Antibody Fv variants against NADH dehydrogenase [ubiquinone] 1 alpha subcomplex subunit 2

Target sequence: MAASKAAAKFGAHLKELRLHLCQKSSESAGVREFITKHYPSLKASNPTLPVLIRECSGVQPKLYARYAFGKESHVPLAGMTADQVLAAVGQIAQKTV

Starting Fv, heavy and light chains: VH: QVELVQSGAEVKKPGESLKISCKGSGYTFTKYTIGWVRQAPGKGLEWMGEINLKYGFTEYSPSFQGQVTISADKSISTAYLQWSSLKASDTAMYYCARRPENTYALGYWGQGTLVTVSS VL: DIALTQPASVSGSPGQSITISCTGTSSKGIPFFAVSWYQQHPGKAPKLMIYEVRKRPSGVSNRFSGSKSGNTASLTISGLQAEDEADYYCSSYIVIIDVMVFGGGTKLTVL

Predicted structure:
Amino acid sequence: MAASKAAAKFGAHLKELRLHLCQKSSESAGVREFITKHYPSLKASNPTLPVLIRECSGVQPKLYARYAFGKESHVPLAGMTADQVLAAVGQIAQKTV
Amino acid sequence: QVELVQSGAEVKKPGESLKISCKGSGYTFTKYTIGWVRQAPGKGLEWMGEINLKYGFTEYSPSFQGQVTISADKSISTAYLQWSSLKASDTAMYYCARRPENTYALGYWGQGTLVTVSS
Amino acid sequence: DIALTQPASVSGSPGQSITISCTGTSSKGIPFFAVSWYQQHPGKAPKLMIYEVRKRPSGVSNRFSGSKSGNTASLTISGLQAEDEADYYCSSYIVIIDVMVFGGGTKLTVL
């Protein structure tokens, strides 16, 4: 059931989030936990935002955001905890461009 | 192979304008970002800003915002760094360097352009 | 403001390992990401040695390695050689404001 904190609702400036991870590596463990623990409420607060989750064996985990006019940002996520991943998502998704 | 070739050394006086260039070859120019890095004599590296060649977005270090203009001409695979009015403190080596969109690492560097500003 | 702090100099003897630190500071606690390391010999352009904390570009010796713990990144050079004598710079990208920052540089002397 939803977190005690309200999940962030992102503005229209954000067009897409992409999340890359490895299914098994220790470096992606925080990303996997973020997906189970935090992502459902984040998506519920942002139901029309495309969020693409790509799993590839051996990939280093990364988060990408696409904004208006094709501008993009990314954050490497290797070794982060689930809470650190959530904070990175909040920063990159709410960045003003 | 990938090359970034910069324009030659410049000797200028305070108040003069200047535009230096960085020409990329051996790769698809518009798939990368070109950054500009300053190194004053005997000093460290300072990031000045960058231009994303795919979309044309520029970013500037706060220290250089309003001090220089970064631009590019995609048709000739060339990025530019431009001053409207040089100061003596602009005396430095200026490097261009290339990074992919998906990394923040400057993997390929030009040879540098020495700019000397003195009366 | 955001700064990357490096020691001004380090030294080592041939065959030893040395470590150069790079500590990020910010008055607002803004985390820094994707630490890179550059080597610069006198009169030459910088060369990328490490990116994304620990990745080596093609052609860079495995004697160079990177790590990060908290807000401190480290470059370790094992099996030190005379040619490793150079200036070393760390850098990071501050995603929230789209700014790359370099550390002040470390002069490595091989004794």
């Amino acid at each position: 059931m939803a977190a005690s904190k309200a999940a962030a609702k992102f503005g229209a400036h954000l067009k897409e989030l992409r999340l890359h991870l490895c299914q098994k590596s220790s470096e992606s463990a925080g990303v996997r936990e973020f997906i189970t623990k935090h992502y459902p409420s984040l998506k519920a607060s942002n139901p029309t935002l495309p969020v693409l989750i790509r799993e590839c064996s051996g990939v280093q985990p990364k988060l990408y955001a696409r904004y208006a006019f094709g501008k993009e940002s990314h954050v490497p996520l290797a070794g982060m905890t689930a809470d650190q991943v959530l904070a990175a998502v909040g920063q990159i998704a709410q960045k003003t461009v | 192979q990938v090359e970034l070739v910069q324009s030659g050394a410049e000797v200028k006086k305070p108040g003069e304008s200047l535009k230096i260039s960085c020409k990329g070859s051996g790769y698809t120019f518009t798939k990368y970002t070109i950054g500009w890095v300053r190194q004053a004599p005997g000093k460290g590296l300072e990031w000045m800003g960058e231009i994303n060649l795919k979309y044309g977005f520029t970013e500037y270090s706060p220290s250089f915002q309003g001090q220089v203009t970064i631009s590019a001409d995609k048709s000739i695979s060339t990025a530019y760094l431009q001053w409207s009015s040089l100061k003596a403190s602009d005396t430095a080596m200026y490097y261009c360097a290339r990074r992919p969109e998906n990394t923040y690492a400057l993997g390929y560097w030009g040879q540098g352009t020495l700019v000397t500003v003195s009366s | 403001d955001i700064a990357l702090t490096q020691p001004a100099s380090v030294s080592g003897s041939p065959g030893q390992s040395i470590t150069i630190s790079c500590t990020g500071t910010s008055s607002k606690g803004i985390p820094f990401f994707a630490v890179s390391w550059y080597q610069q010999h006198p009169g030459k352009a910088p060369k990328l040695m490490i990116y994304e904390v620990r990745k080596r570009p093609s052609g860079v010796s495995n004697r160079f390695s990177g790590s990060k713990s908290g807000n401190t990144a480290s470059l370790t050079i094992s099996g030190l050689q005379a040619e490793d004598e150079a200036d070393y710079y760390c850098s990071s990208y501050i995603v929230i404001i789209d700014v790359m920052v370099f550390g002040g540089g470390t002069k490595l002397t091989v004794l």

The site on this subunit centred on strand residues K62, G70, K71, H74 and P76, with loop residues Q60, F69, M80 and K95 and helix residues E27 and Q91 around them. The heavy chain met target K62, F69 to K71 and H74. The light chain covered target V75, P76 and M80 and made salt bridges to E27, K62, K71 and K95.

All structures and binding outcomes here came from prediction, and none was measured. Each step was compared with the parent, meaning the best design up to that point. Antibody residues are marked heavy or light and numbered sequentially along each chain.

1. For light K55R, the model reported improved binding. This CDR-L2 lysine had rested against target Q60, and the arginine did the same. Its broader guanidinium group may have suited that surface better, but the contacts did not explain the gain. The mutation was carried forward.

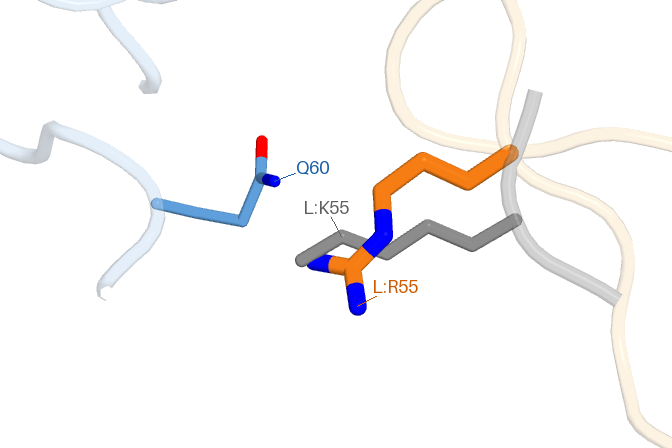
Light K55R beside target Q60, with the old side chain in gray, the new one in orange and the target in blue. Each close-up shows one of several predicted models, with close polar atoms joined by dashes; some don't hold up in repeat predictions, and the text doesn't count them.

2. Light E52Y + I96H greatly weakened predicted affinity. In the parent, light E52 in CDR-L2 formed a salt bridge with target K62 and lay against P76, while light I96 in CDR-L3 touched target Q91. The variant could not be placed reliably on the target and was dropped. Losing the charge pair was a plausible cause, although the histidine may also have contributed.

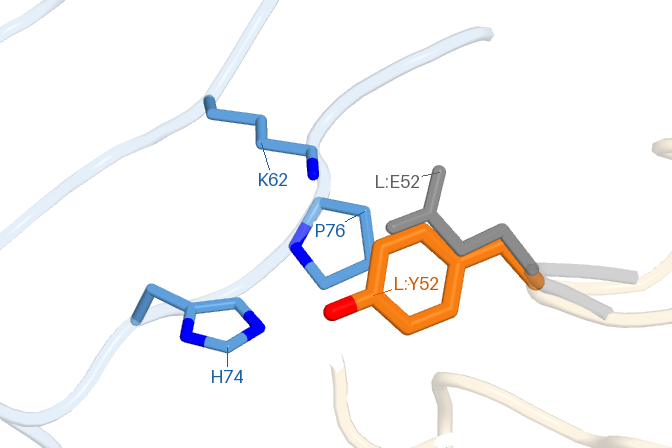
Light E52Y, overlaid on the parent's pose, with target K62, H74 and P76.

3. My reading of the prediction was that heavy E101G + light V95I weakened binding. Heavy position 101 in CDR-H3 kept its backbone hydrogen bond to target H74, which needed no side chain. Light position 95 in CDR-L3 exchanged a backbone hydrogen bond to target K95 for packing against V75. Either that exchange or a more flexible glycine loop could have been responsible. The parent stayed.

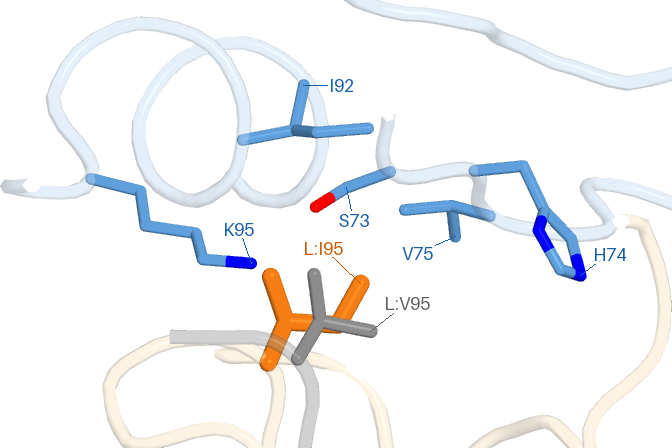
Light V95I among target S73, H74, V75, I92 and K95.

4. With light V95H, computed binding weakened sharply. The valine's backbone had hydrogen-bonded to target K95, and the histidine variant gave no dependable complex to inspect. As the only mutation, it accounted for the loss and was discarded. I suspected that a polar ring fitted poorly where a small, branched hydrophobic side chain had been.

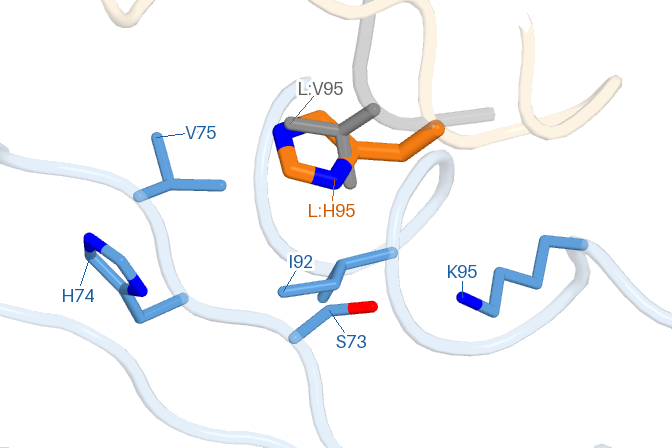
Light V95H with target V75, I92 and K95 nearby.

5. The predicted change in binding for heavy Y104F + light R54Y was a large decrease. Heavy Y104 in CDR-H3 had lain against target H74 and hydrogen-bonded to its backbone, and light R54 in CDR-L2 had paired with target E27. Phenylalanine lacks the hydroxyl and tyrosine lacks the positive charge, so two polar interactions were presumably lost together. The variant's placement was uncertain, and neither mutation was kept.

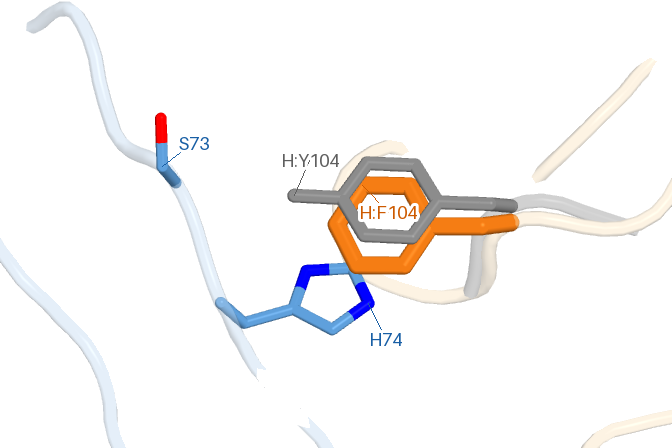
Heavy Y104F, overlaid on the parent's pose, beside target S73 and H74.

6. Heavy P100L + light F33N probably improved binding, going by the model. Light F33 in CDR-L1 had sat against target V75 and M80. The asparagine hydrogen-bonded to the backbone of target P76 and A78 while touching P76 and M80, and an amide can satisfy exposed backbone groups as a phenyl ring cannot. Heavy position 100 made no lasting contact either way, but removing its proline may have reshaped CDR-H3, since heavy E101 and N102 lost their backbone hydrogen bonds to target H74. The credit could not be divided, and both mutations entered the parent.

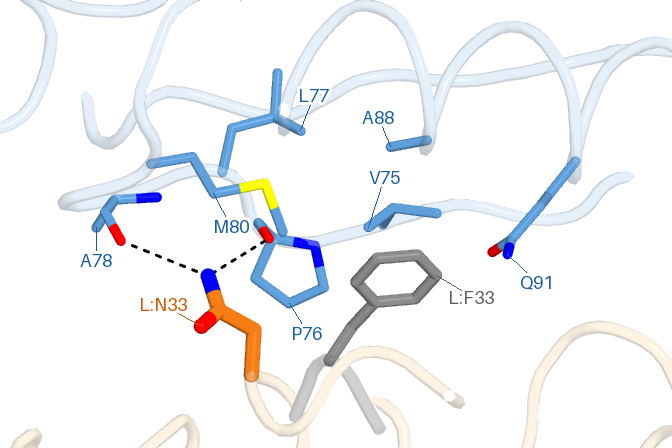
Light F33N beside target V75, P76, A78 and M80.

7. For heavy F57Q, the model returned essentially unaltered binding. The CDR-H2 phenylalanine had contacted target F69 and K71, whereas glutamine reached only K71. This suggested that the contact between the two aromatic rings contributed little. The parent kept its phenylalanine.

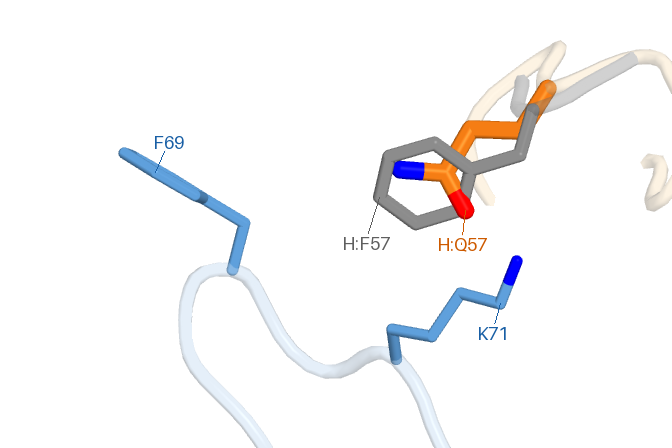
Heavy F57Q next to target F69 and K71.

8. Heavy Y55W + light R54S lowered predicted affinity by a wide margin. Heavy Y55 in CDR-H2 had covered target G70, while light R54 by now only grazed target E27. No trustworthy pose emerged, and those modest contacts did not explain so large a loss. The larger ring and the missing arginine were both candidates, and the pair was set aside.

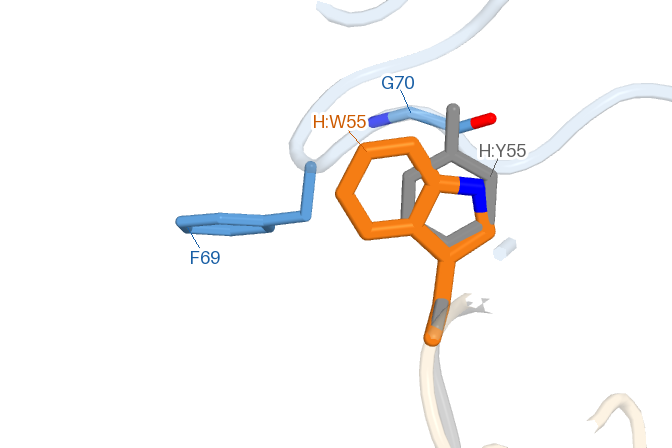
Heavy Y55W, overlaid on the parent's pose, near target F69 and G70.

9. I took the prediction for heavy N102D + light G29F to mean stronger binding. In CDR-H3, the aspartate kept the asparagine's backbone hydrogen bond to target K62, added a salt bridge to that lysine, and both hydrogen-bonded to and pressed against target Y64. In CDR-L1, light G29 had brushed target Q91, but the phenylalanine found no consistent partner, and light N33 lost its contact with target M80. Adding a complementary charge with little change in shape seemed the likelier explanation, though it was not tested alone. Both mutations were carried forward.

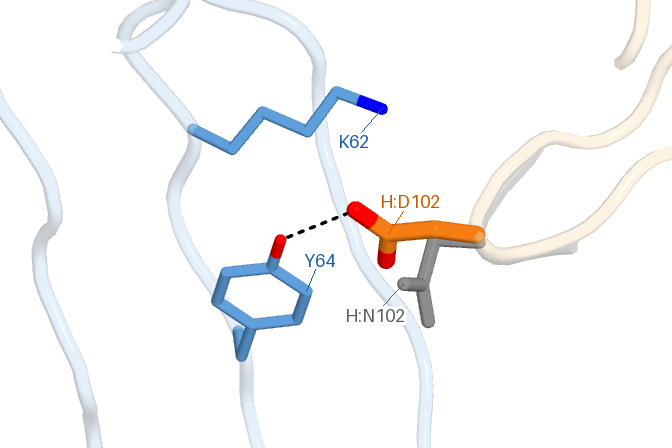
Heavy N102D with target K62 and Y64.

10. With heavy F57Y + light V95Y, modelled binding fell steeply. Heavy Y57 retained target K71 but lost F69. Light Y95 kept the backbone hydrogen bond to target K95 and added packing against V75 and P76, and light P31 also reached target V75. Since losing target F69 had been tolerated in step 7 and a ring at light 95 had been costly in step 4, I suspected the bulk of light Y95, despite its extra contacts. The parent was retained.

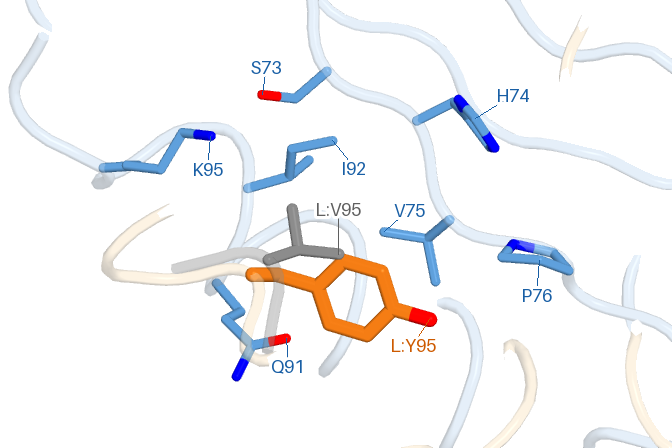
Light V95Y among target V75, P76, I92 and K95.

11. The computed change in binding for heavy Y55R + light I30T was negligible. Arginine lay over target G70 as tyrosine had, suggesting that this spot did not require an aromatic ring. Light I30 in CDR-L1 had no stable contact, and threonine only skimmed target Q91. Light N33 regained target M80, but neither mutation was adopted.

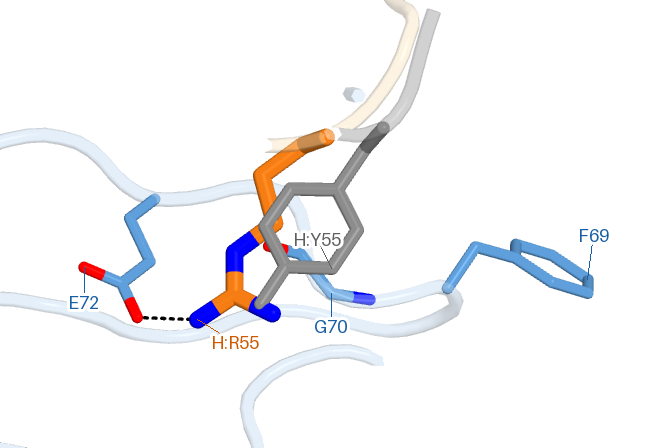
Heavy Y55R beside target F69, G70 and E72.

12. Heavy Y104L + light R54H was expected to impair binding severely. Leucine still touched target H74 but could not replace the tyrosine's hydrogen bond to its backbone, and heavy D102 stopped packing against target Y64. Meanwhile light H54 hydrogen-bonded to target E27, light V95 reached target I92, and light R55 no longer sat near the like charge of target K62. Those apparent gains did not compensate. The missing hydroxyl fitted step 5, but so did the missing arginine, and both mutations were dropped.

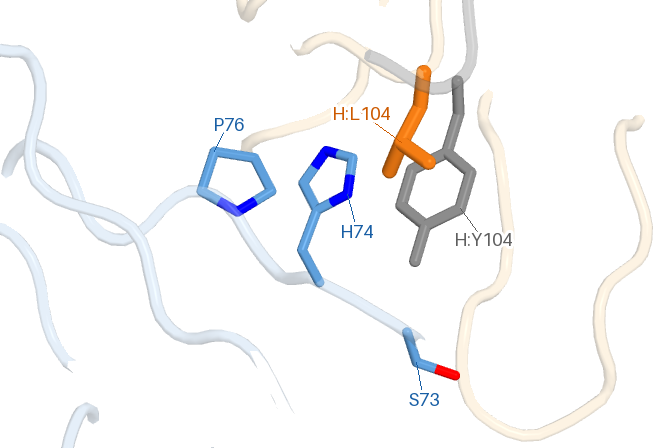
Heavy Y104L with target S73, H74 and P76.

13. For light P31I, the model gave about the same binding. The CDR-L1 proline had touched target M80, and isoleucine touched V75 instead. Light N33 picked up target M80, and light A34 picked up target P76. Rearranging contacts over this hydrophobic patch apparently brought no net benefit, so the proline stayed.

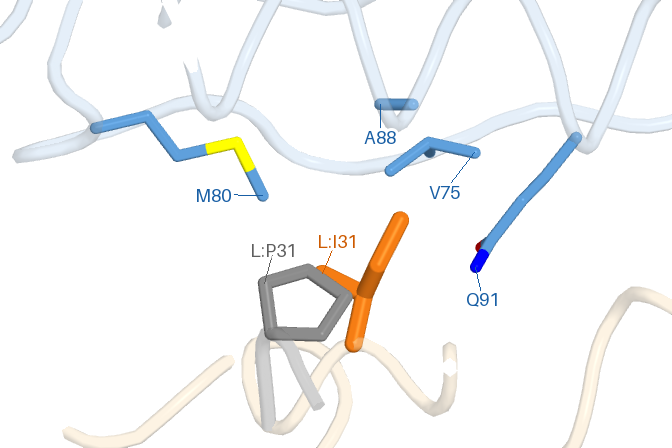
Light P31I near target V75, M80, A88 and Q91.

14. Heavy D102N + Y104V cut predicted affinity drastically. The pair removed the charge facing target K62 along with the ring and hydroxyl that had engaged target H74, and the model could not settle on a binding arrangement. Weakening both CDR-H3 attachment points at once was a reasonable explanation, though their shares were unknown. The parent was unchanged.

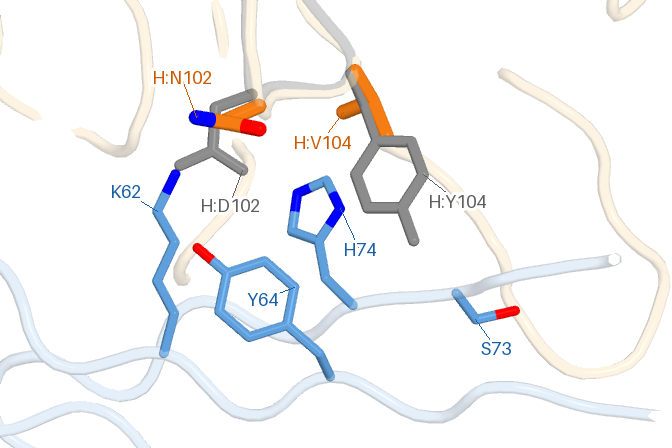
Heavy D102N + Y104V, overlaid on the parent's pose, with target K62, Y64, S73 and H74.

15. As I read the prediction, light V95I left binding about level. Isoleucine preserved the backbone hydrogen bond to target K95 and added contact with V75, so a slightly larger aliphatic side chain seemed acceptable, though it was not kept. This pointed toward heavy E101G as the trouble in step 3, with the caveat that the parent had since changed.

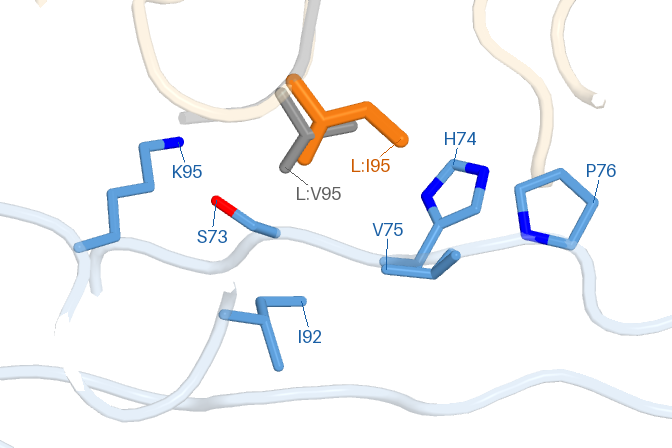
Light V95I beside target V75, P76, I92 and K95.

16. With heavy Y55Q + light E52W, predicted binding weakened. Glutamine left target G70 for K71 and E72, hydrogen-bonding to the E72 backbone. Tryptophan spread across target Q60, K62 and P76 but gave up the salt bridge to K62. Light A34 and V95 gained contacts with target P76 and I92, respectively, and light R55 was no longer close to target K62. As in step 2, an aromatic ring seemed a poor substitute for the glutamate, though neither step isolated it. Neither mutation was retained.

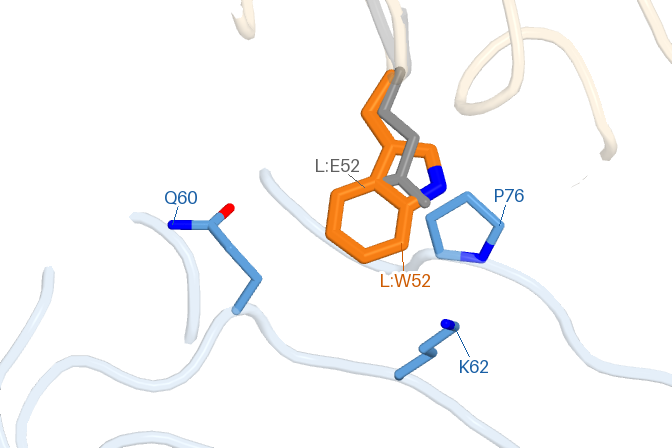
Light E52W against target Q60, K62 and P76.

17. The modelled change in binding for heavy Y55W was close to none. Tryptophan stayed over target G70 and added a hydrogen bond to its backbone, which was not enough to displace the parent. Its tolerance here implicated light R54S in step 8, although the parents differed and the arginine's faint contact offered no clear mechanism.

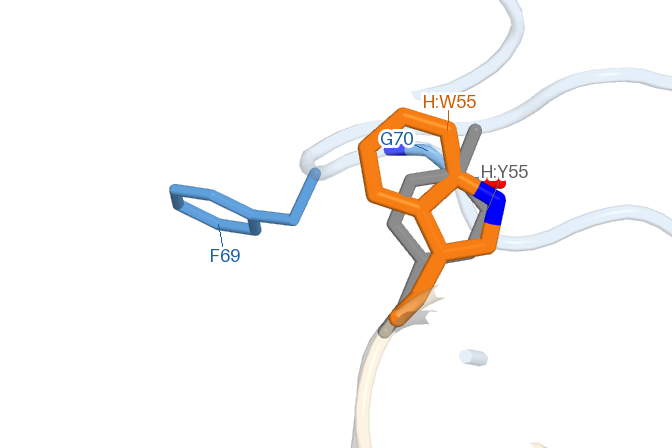
Heavy Y55W next to target F69 and G70.

The best design overall was the parent from step 9, carrying heavy P100L + N102D and light G29F + F33N + K55R. Its predicted binding was far better than that of the starting Fv.

Final sequence: VH: QVELVQSGAEVKKPGESLKISCKGSGYTFTKYTIGWVRQAPGKGLEWMGEINLKYGFTEYSPSFQGQVTISADKSISTAYLQWSSLKASDTAMYYCARRLEDTYALGYWGQGTLVTVSS VL: DIALTQPASVSGSPGQSITISCTGTSSKFIPFNAVSWYQQHPGKAPKLMIYEVRRRPSGVSNRFSGSKSGNTASLTISGLQAEDEADYYCSSYIVIIDVMVFGGGTKLTVL

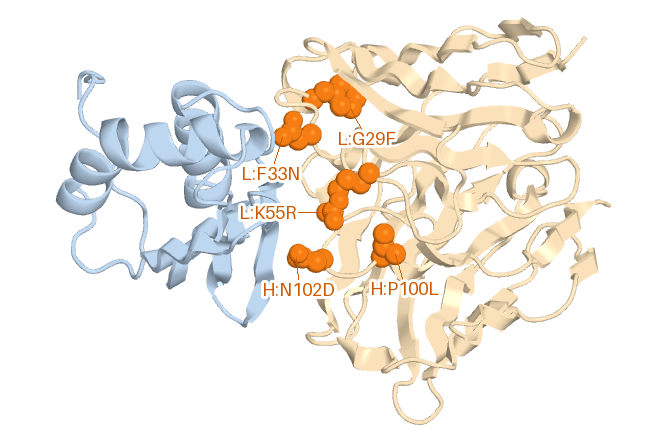
The whole final complex, with the target in pale blue, the Fv in pale orange and side chains that differ from the start as orange spheres.

For this target, the predictions favored acidic side chains facing its lysines: heavy D102 and light E52 at target K62, heavy E59 at target K71, and light D98 at target K71 and K95. Heavy E59 and light D98 were never varied, so their support came from the structures alone. The predictions also favored side chains that hydrogen-bonded to the target's backbone, namely heavy Y104 at target H74 and light N33 at target P76 and A78, though these were only ever changed alongside another position. Arginine was preferred to lysine at light 55, by target Q60. Heavy L100 and light F29 came with improved variants but had no persistent contacts.

Heavy 55, heavy 57 and light 31 tolerated some variety without predicted gain, while light 95 did best with valine or isoleucine. The predictions argued against a ring at light 95 and, less directly, against an aromatic in place of light E52, glycine at heavy 101 or loss of the heavy Y104 hydroxyl. They also favored leaving light R54 alone, since every paired mutation that replaced it fared far worse, even when it had hardly reached the target.